Researcher: The target is an RNA-binding protein from Flavonifractor.

Target sequence: MGCACAQIVRSLAGHDRGGLFCVLDTDGPYLLLCDGKRRKLENPKRKKAVHTAPAGDFQHPVLDQLRTGGNLSNRDIRRALAAFRAEELRRV

Starting nanobody: QLQLVESGGGLVQAGGSMRLSCAASRNIFLYSMGWHRQAPGKQRELVAKIIFNFPYYADSVKGRFTISRDNTKNTVYLQMNSLKVEDTAVYYCAARQLLSTEYYWGQGTQVTVSS

Modelled complex:
């Protein structure tokens, strides 16, 4: 069962609506989110999960480091989000 | 594996202060760090936890206890002020990898608050 949540979500509400974020952790009904830019690993955003939509099954190997306790940087976060945006454009 | 060693416990009079320390054997940046306590005959309960810069406190300690961490020393602290006899317990350091259900525990340190 562990954490089966999506690695990337899109905000559905608030001033950051439409923004993409990596999921760093869950906390009850909340997600801890960052984009490596406006919301860095050092100061994540806490947002209700119901105000987000998962980015399907998209996965990026660098984000797997959260589950292994490895090092993760804000640049890694931005790279993962850039990869998702590139994949999203290809589907259009 | 992550190993956790608590220190700083002991005997203190009610109204006093005490600071607990928890030294981790490796980098704790991507861990939820916390303190739990267990009084005799009671279940272990969460006292405080911190994920990145988001602290959480049990209602019974809010305003009196402060959790913090020093990333350069891989150490987490619990500053306990205005201590009450009801705060008497064994205090355990706990760590959980983000997005994981696995917890690592220290051996605990006794805190005794006398009236």
């Amino acid at each position: 069962m562990g954490c089966a949540c999506a690695q990337i979500v899109r905000s559905l509400a608030g001033h950051d609506r439409g923004g993409l974020f990596c999921v760093l952790d869950t906390d009850g009904p909340y997600l801890l989110l960052c984009d490596g830019k406006r919301r860095k690993l050092e100061n994540p955003k806490r947002k209700k999960a119901v105000h987000t939509a998962p980015a399907g099954d998209f996965q990026h190997p660098v984000l797997d480091q959260l589950r292994t306790g490895g090092n993760l940087s804000n640049r890694d976060i931005r790279r993962a989000l850039a990869a998702f945006r590139a994949e999203e454009l290809r589907r259009v | 594996q992550l190993q956790l060693v608590e220190s700083g416990g002991g005997l203190v009079q009610a109204g006093g202060s005490m600071r607990l320390s928890c030294a981790a054997s490796r980098n704790i940046f991507l861990y939820s760090m916390g303190w739990h306590r267990q009084a005799p005959g009671k279940q272990r309960e969460l006292v405080a936890k911190i994920i990145f810069n988001f602290p959480y406190y049990a209602d019974s300690v809010k305003g009196r206890f402060t959790i913090s961490r020093d990333n350069t020393k891989n150490t987490v602290y619990l500053q306990m002020n205005s201590l009450k006899v009801e705060d008497t317990a064994v205090y355990y350091c706990a760590a959980r990898q983000l997005l994981s259900t696995e917890y690592y525990w220290g051996q605990g340190t006794q805190v005794t608050v006398s009236s």

Modeller: Every structure and every effect on binding here is a computed prediction, not a measurement.

Researcher: The first mutant is F52R+N53S, in CDR2, numbering sequentially along each chain. Binder F52 rests on target L24, L41 and P44, while N53 grazes target E42 and N43.

Modeller: It underperforms the starting design in silico, with no reliable pose. Arginine may fit that nonpolar patch poorly, though the two mutations aren't separated.

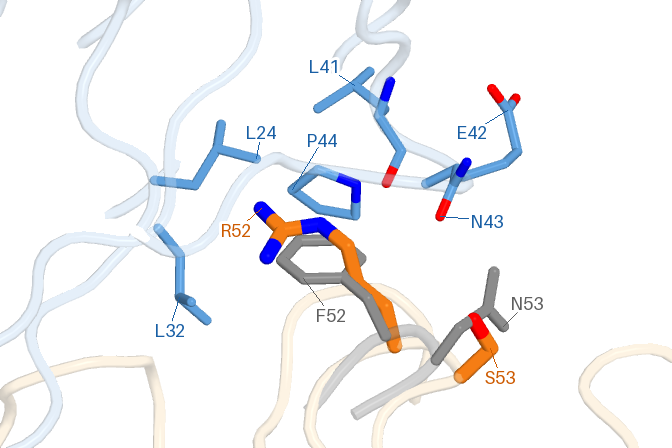
F52R+N53S overlaid on the earlier pose near target L24, L41 and P44, with old side chains gray, new ones orange and target residues blue. Dashes in these pictures mark polar contacts in a single prediction; the discussion ignores those that don't recur across predictions.

Researcher: What about R96H? In CDR3, R96 forms a salt bridge with target D25.

Modeller: That is predicted to be harmful, and placement becomes uncertain. Histidine, shorter and mostly neutral, probably cannot maintain the bridge.

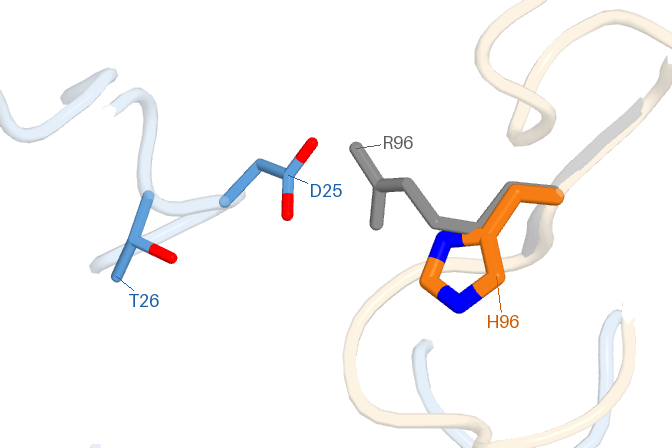
R96H overlaid on the earlier pose beside target D25 and T26.

Researcher: And F52G+N53S, at the ring covering target L24, L41 and P44?

Modeller: This mutant underperforms in silico and finds no convincing pose. Glycine would leave the patch uncovered, although serine could also contribute.

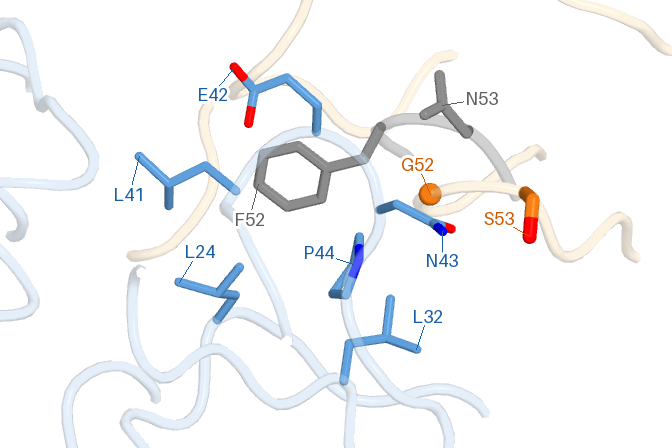
F52G+N53S near target L24, L41, N43 and P44.

Researcher: L99G changes a CDR3 leucine nestled among target C3, L24, D25, L66 and R67, with a backbone hydrogen bond to D25.

Modeller: It is predicted to be harmful, leaving the pose unresolved. Glycine could still make that bond, so lost packing or a floppier loop is the likelier cause.

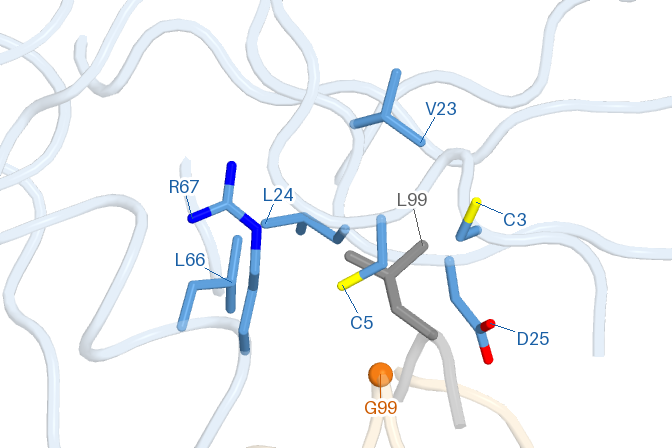
L99G among target C3, L24, D25, L66 and R67.

Researcher: F29I+L99R changes the same leucine, plus a CDR1 ring lying against target L41.

Modeller: The pair underperforms in silico, without dependable contacts. Burying a charge in leucine's largely nonpolar site may be costly, but F29I could share the blame.

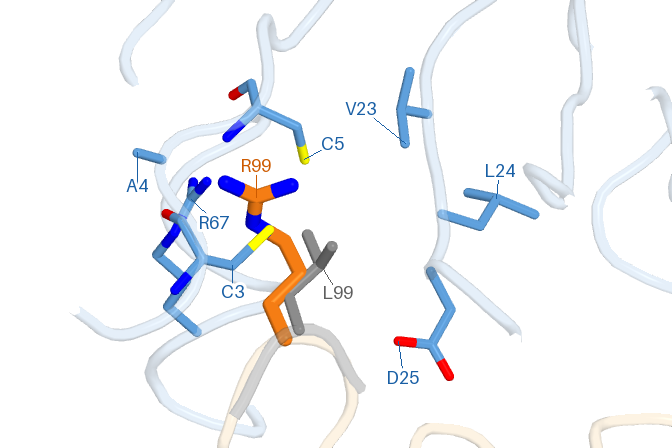
L99R overlaid on the earlier pose near target C3, L24, D25 and R67.

Researcher: How does K49D fare? K49, in CDR2, only brushes target D27.

Modeller: It is predicted to be harmful, and no clear pose emerges. Aspartate plausibly repels target D27, since charges interact even without close contact.

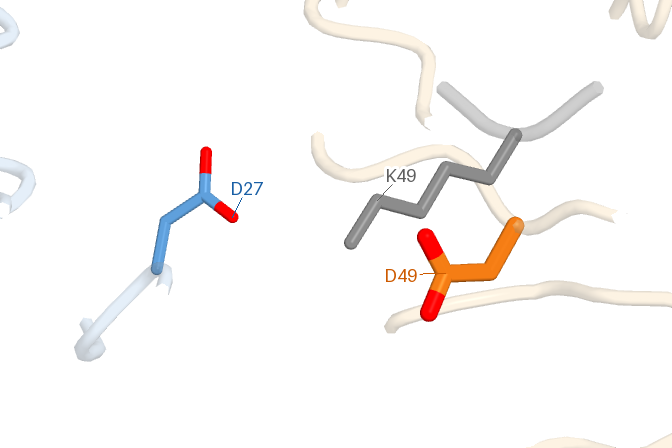
K49D beside target D27.

Researcher: F52Q puts an amide where the ring meets target L24, L41 and P44.

Modeller: It outperforms the starting design in silico and becomes the running best. Q52 keeps target P44 and hydrogen-bonds to the L41 backbone, which may repay the lost ring packing. Binder I51 also gains contact with target D27, while binder L99 loses target C3.

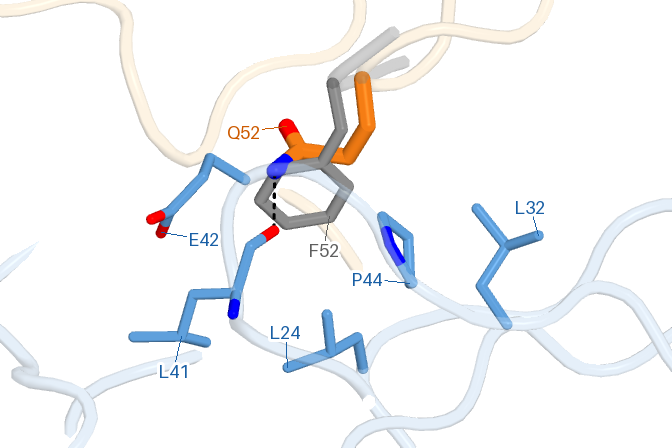
F52Q near target L24, L41 and P44.

Researcher: With Q52 carried forward, what about F54W? This CDR2 ring sits against target L32, P44 and R46.

Modeller: It underperforms badly in silico, with no trustworthy pose. Tryptophan is still aromatic, so its bulk may be the problem.

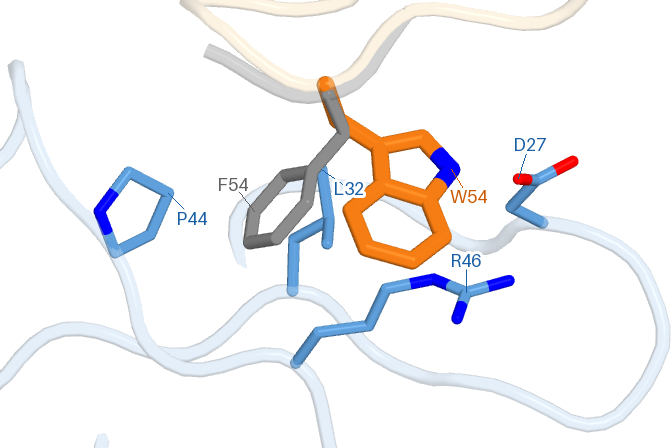
F54W overlaid on the earlier pose near target L32, P44 and R46.

Researcher: Next is N53S+Q97E. Binder N53 now hydrogen-bonds to target N43; Q97, in CDR3, bonds to the target's R67 backbone and touches G69.

Modeller: Together they are predicted to be harmful, and the pose is uncertain. Unlike glutamine, glutamate cannot donate a hydrogen bond to a backbone carbonyl, which may matter, though neither mutation is isolated.

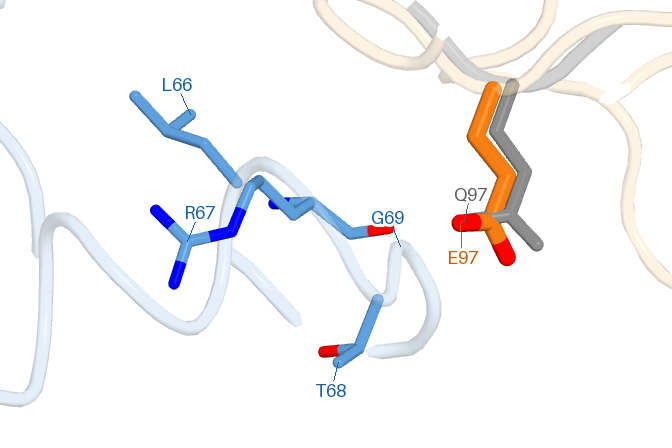
Q97E beside target L66, R67, T68 and G69.

Researcher: And L30D+I51K? L30 in CDR1 contacts target L66, and I51 in CDR2 contacts target D27 and L32.

Modeller: This one underperforms by a wide margin in silico and cannot be placed reliably. Both mutations bring charges toward target leucines, probably shedding water without enough compensation.

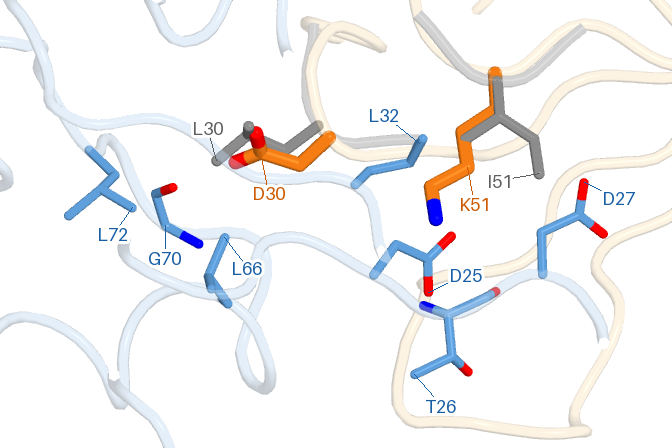
L30D+I51K overlaid on the earlier pose near target D27, L32 and L66.

Researcher: L30F+Q97R changes the leucine on target L66 and the glutamine beside target R67 and G69.

Modeller: The pair is predicted to be helpful, and both join Q52 in the running best. F30 spans target L66, N71 and L72. R97 hydrogen-bonds to the target backbone at L66 and G70 while touching G69, and binder L99 gains target R67. Broader packing and added hydrogen bonding could each contribute.

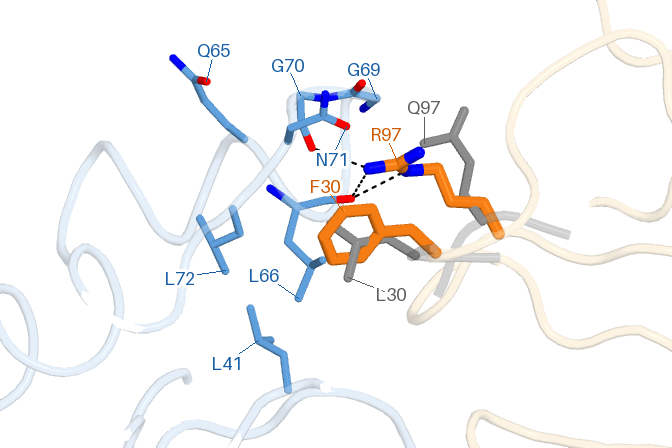
L30F+Q97R near target L66, G69, G70, N71 and L72.

Researcher: R97E+L98F then replaces that backbone-bonding arginine and its CDR3 neighbour, which leans on target D25.

Modeller: In silico, it underperforms the running best. F98 touches target L24 and D25, but E97 merely skims target R67. Binder F30 trades target N71 for L24, and binder L99 loses target R67. The lost hydrogen bonds may outweigh the new packing.

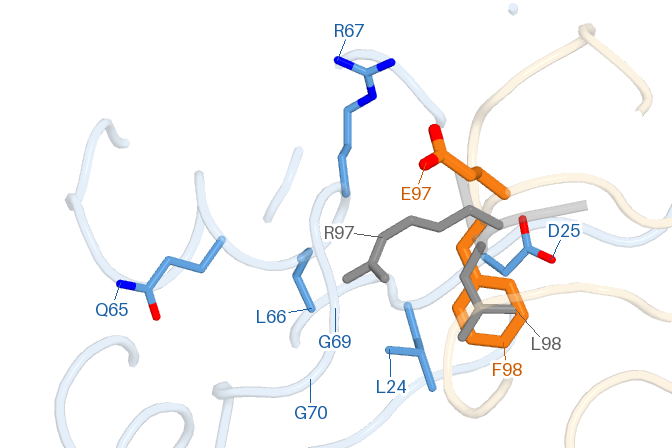
R97E+L98F near target L24, D25, L66, R67 and G70.

Researcher: What of Q52G+R97E? Both old side chains bond to target backbone, Q52 at L41 and R97 at L66 and G70.

Modeller: It is predicted to be very harmful, with no settled pose. Neither replacement offers a side-chain donor, so two separate anchors probably go at once.

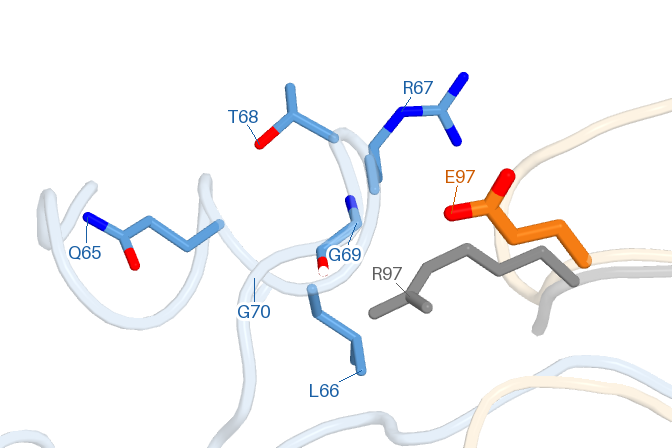
R97E overlaid on the earlier pose beside target L66, G69 and G70.

Researcher: Q52Y+F54R changes the glutamine at target L41 and P44, and the ring on target L32, P44 and R46.

Modeller: It underperforms severely in silico, and its contacts are unclear. Arginine might repel target R46, and tyrosine might crowd its site.

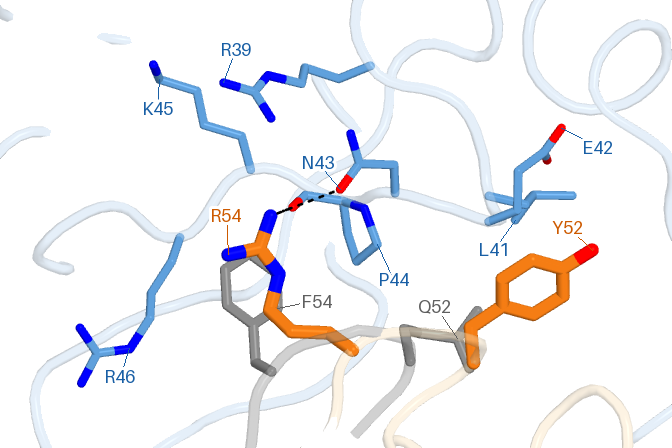
Q52Y+F54R near target L41, P44 and R46.

Researcher: And F29R? Binder F29 currently lies against target L41 and E42.

Modeller: The mutation is predicted to be harmful. R29 makes a salt bridge with target E42 and bonds to the L72 backbone, but binder R97 loses its bond to target G70. The new polar contacts apparently don't repay losing that bond and the ring.

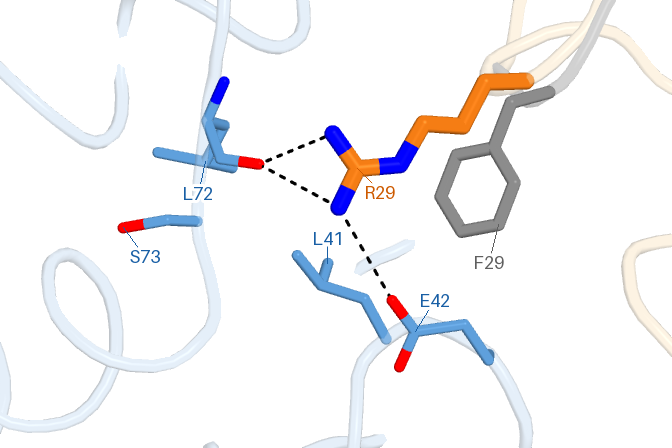
F29R near target L41, E42 and L72.

Researcher: R97N alone puts an amide where arginine reaches the target backbone at L66 and G70.

Modeller: It underperforms heavily in silico, without a credible pose. Asparagine can donate hydrogen bonds, so reach or positive charge seems to matter too.

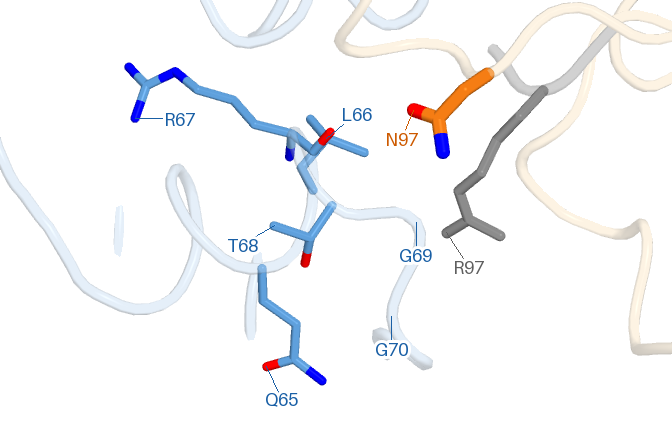
R97N beside target L66, G69 and G70.

Researcher: How about Q52I+T101D? Q52 bonds to target L41 and touches P44, while T101, in CDR3, has no consistent partner.

Modeller: This mutant outperforms the running best in silico, and both mutations are kept. I52 rests on target E42 and P44; D101 contacts target M1 and hydrogen-bonds to the G2 backbone. Binder R97 loses its bond to target L66. The gain could come from compact nonpolar packing, the new hold on the target's N-terminus, or both.

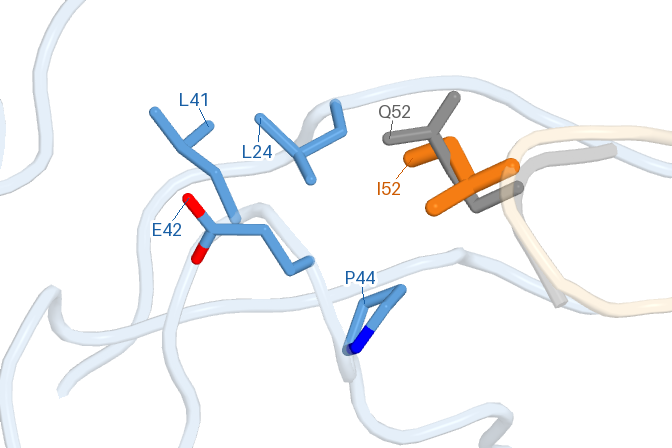
Q52I near target L41, E42 and P44.

Researcher: F54N+R96K changes the ring on target L32, P44 and R46, and the arginine paired with target D25.

Modeller: The combination is predicted to be very harmful. K96 keeps the salt bridge, whereas N54 hardly reaches the ring's partners, suggesting lost packing without proving it. Binder N53 gains a bond to the target's E42 backbone, but binder F30 loses target L41 and binder I51 loses target D25.

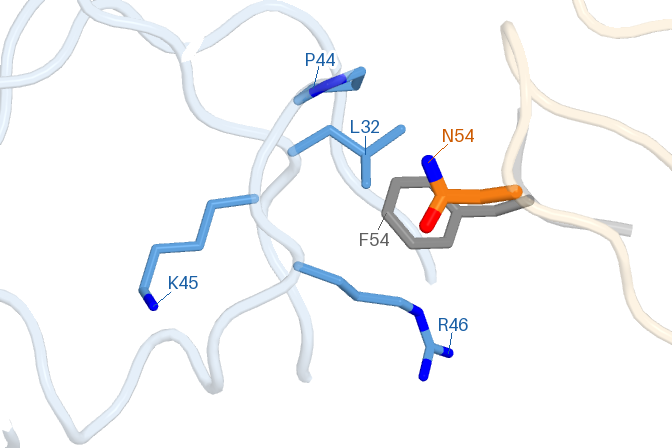
F54N near target L32, P44 and R46.

Researcher: And N53S by itself, where asparagine hydrogen-bonds to target N43?

Modeller: It is predicted to be harmless but brings no gain, so the running best keeps N53. S53 only grazes target P44, so the bond appears dispensable. That hints that its partner mutations caused the earlier losses, although the backgrounds differ.

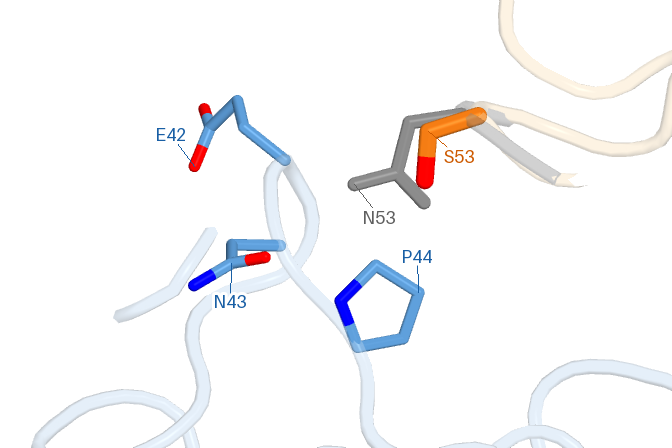
N53S beside target E42, N43 and P44.

Researcher: Which design is best overall?

Modeller: The one carrying L30F+F52I+Q97R+T101D. It far outperforms the start in silico, with a moderately confident predicted interface.

Final sequence: QLQLVESGGGLVQAGGSMRLSCAASRNIFFYSMGWHRQAPGKQRELVAKIIINFPYYADSVKGRFTISRDNTKNTVYLQMNSLKVEDTAVYYCAARRLLSDEYYWGQGTQVTVSS

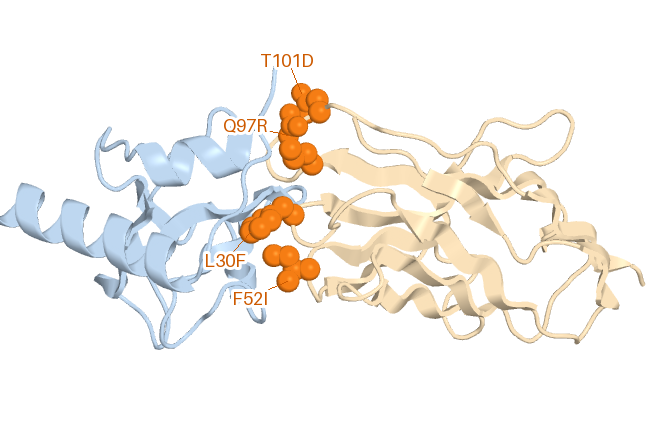
The final complex, with the target pale blue, the binder pale orange and side chains that differ from the start as orange spheres.

Researcher: What does this target want from a binder?

Modeller: The predictions favor nonpolar anchors: binder L99 against target C3, L24 and L66, binder F54 and I51 on target L32, and binder F29 and F30 around target L41, with F30 extending to target L66 and L72. They also favor positive binder residues at 96 and 49, facing target D25 and D27, and a long hydrogen-bond donor at 97, near the target's G69 loop.

At binder position 52, glutamine is favored over phenylalanine, and isoleucine does better still when paired with D101 at the target's N-terminus. The benefit of F30 is likewise seen only in a pair.

They argue against glycine at binder positions 52 or 99, tryptophan at 54, histidine at 96, an acid at 49 or 97, a short side chain at 97, and charges in place of the nonpolar anchors.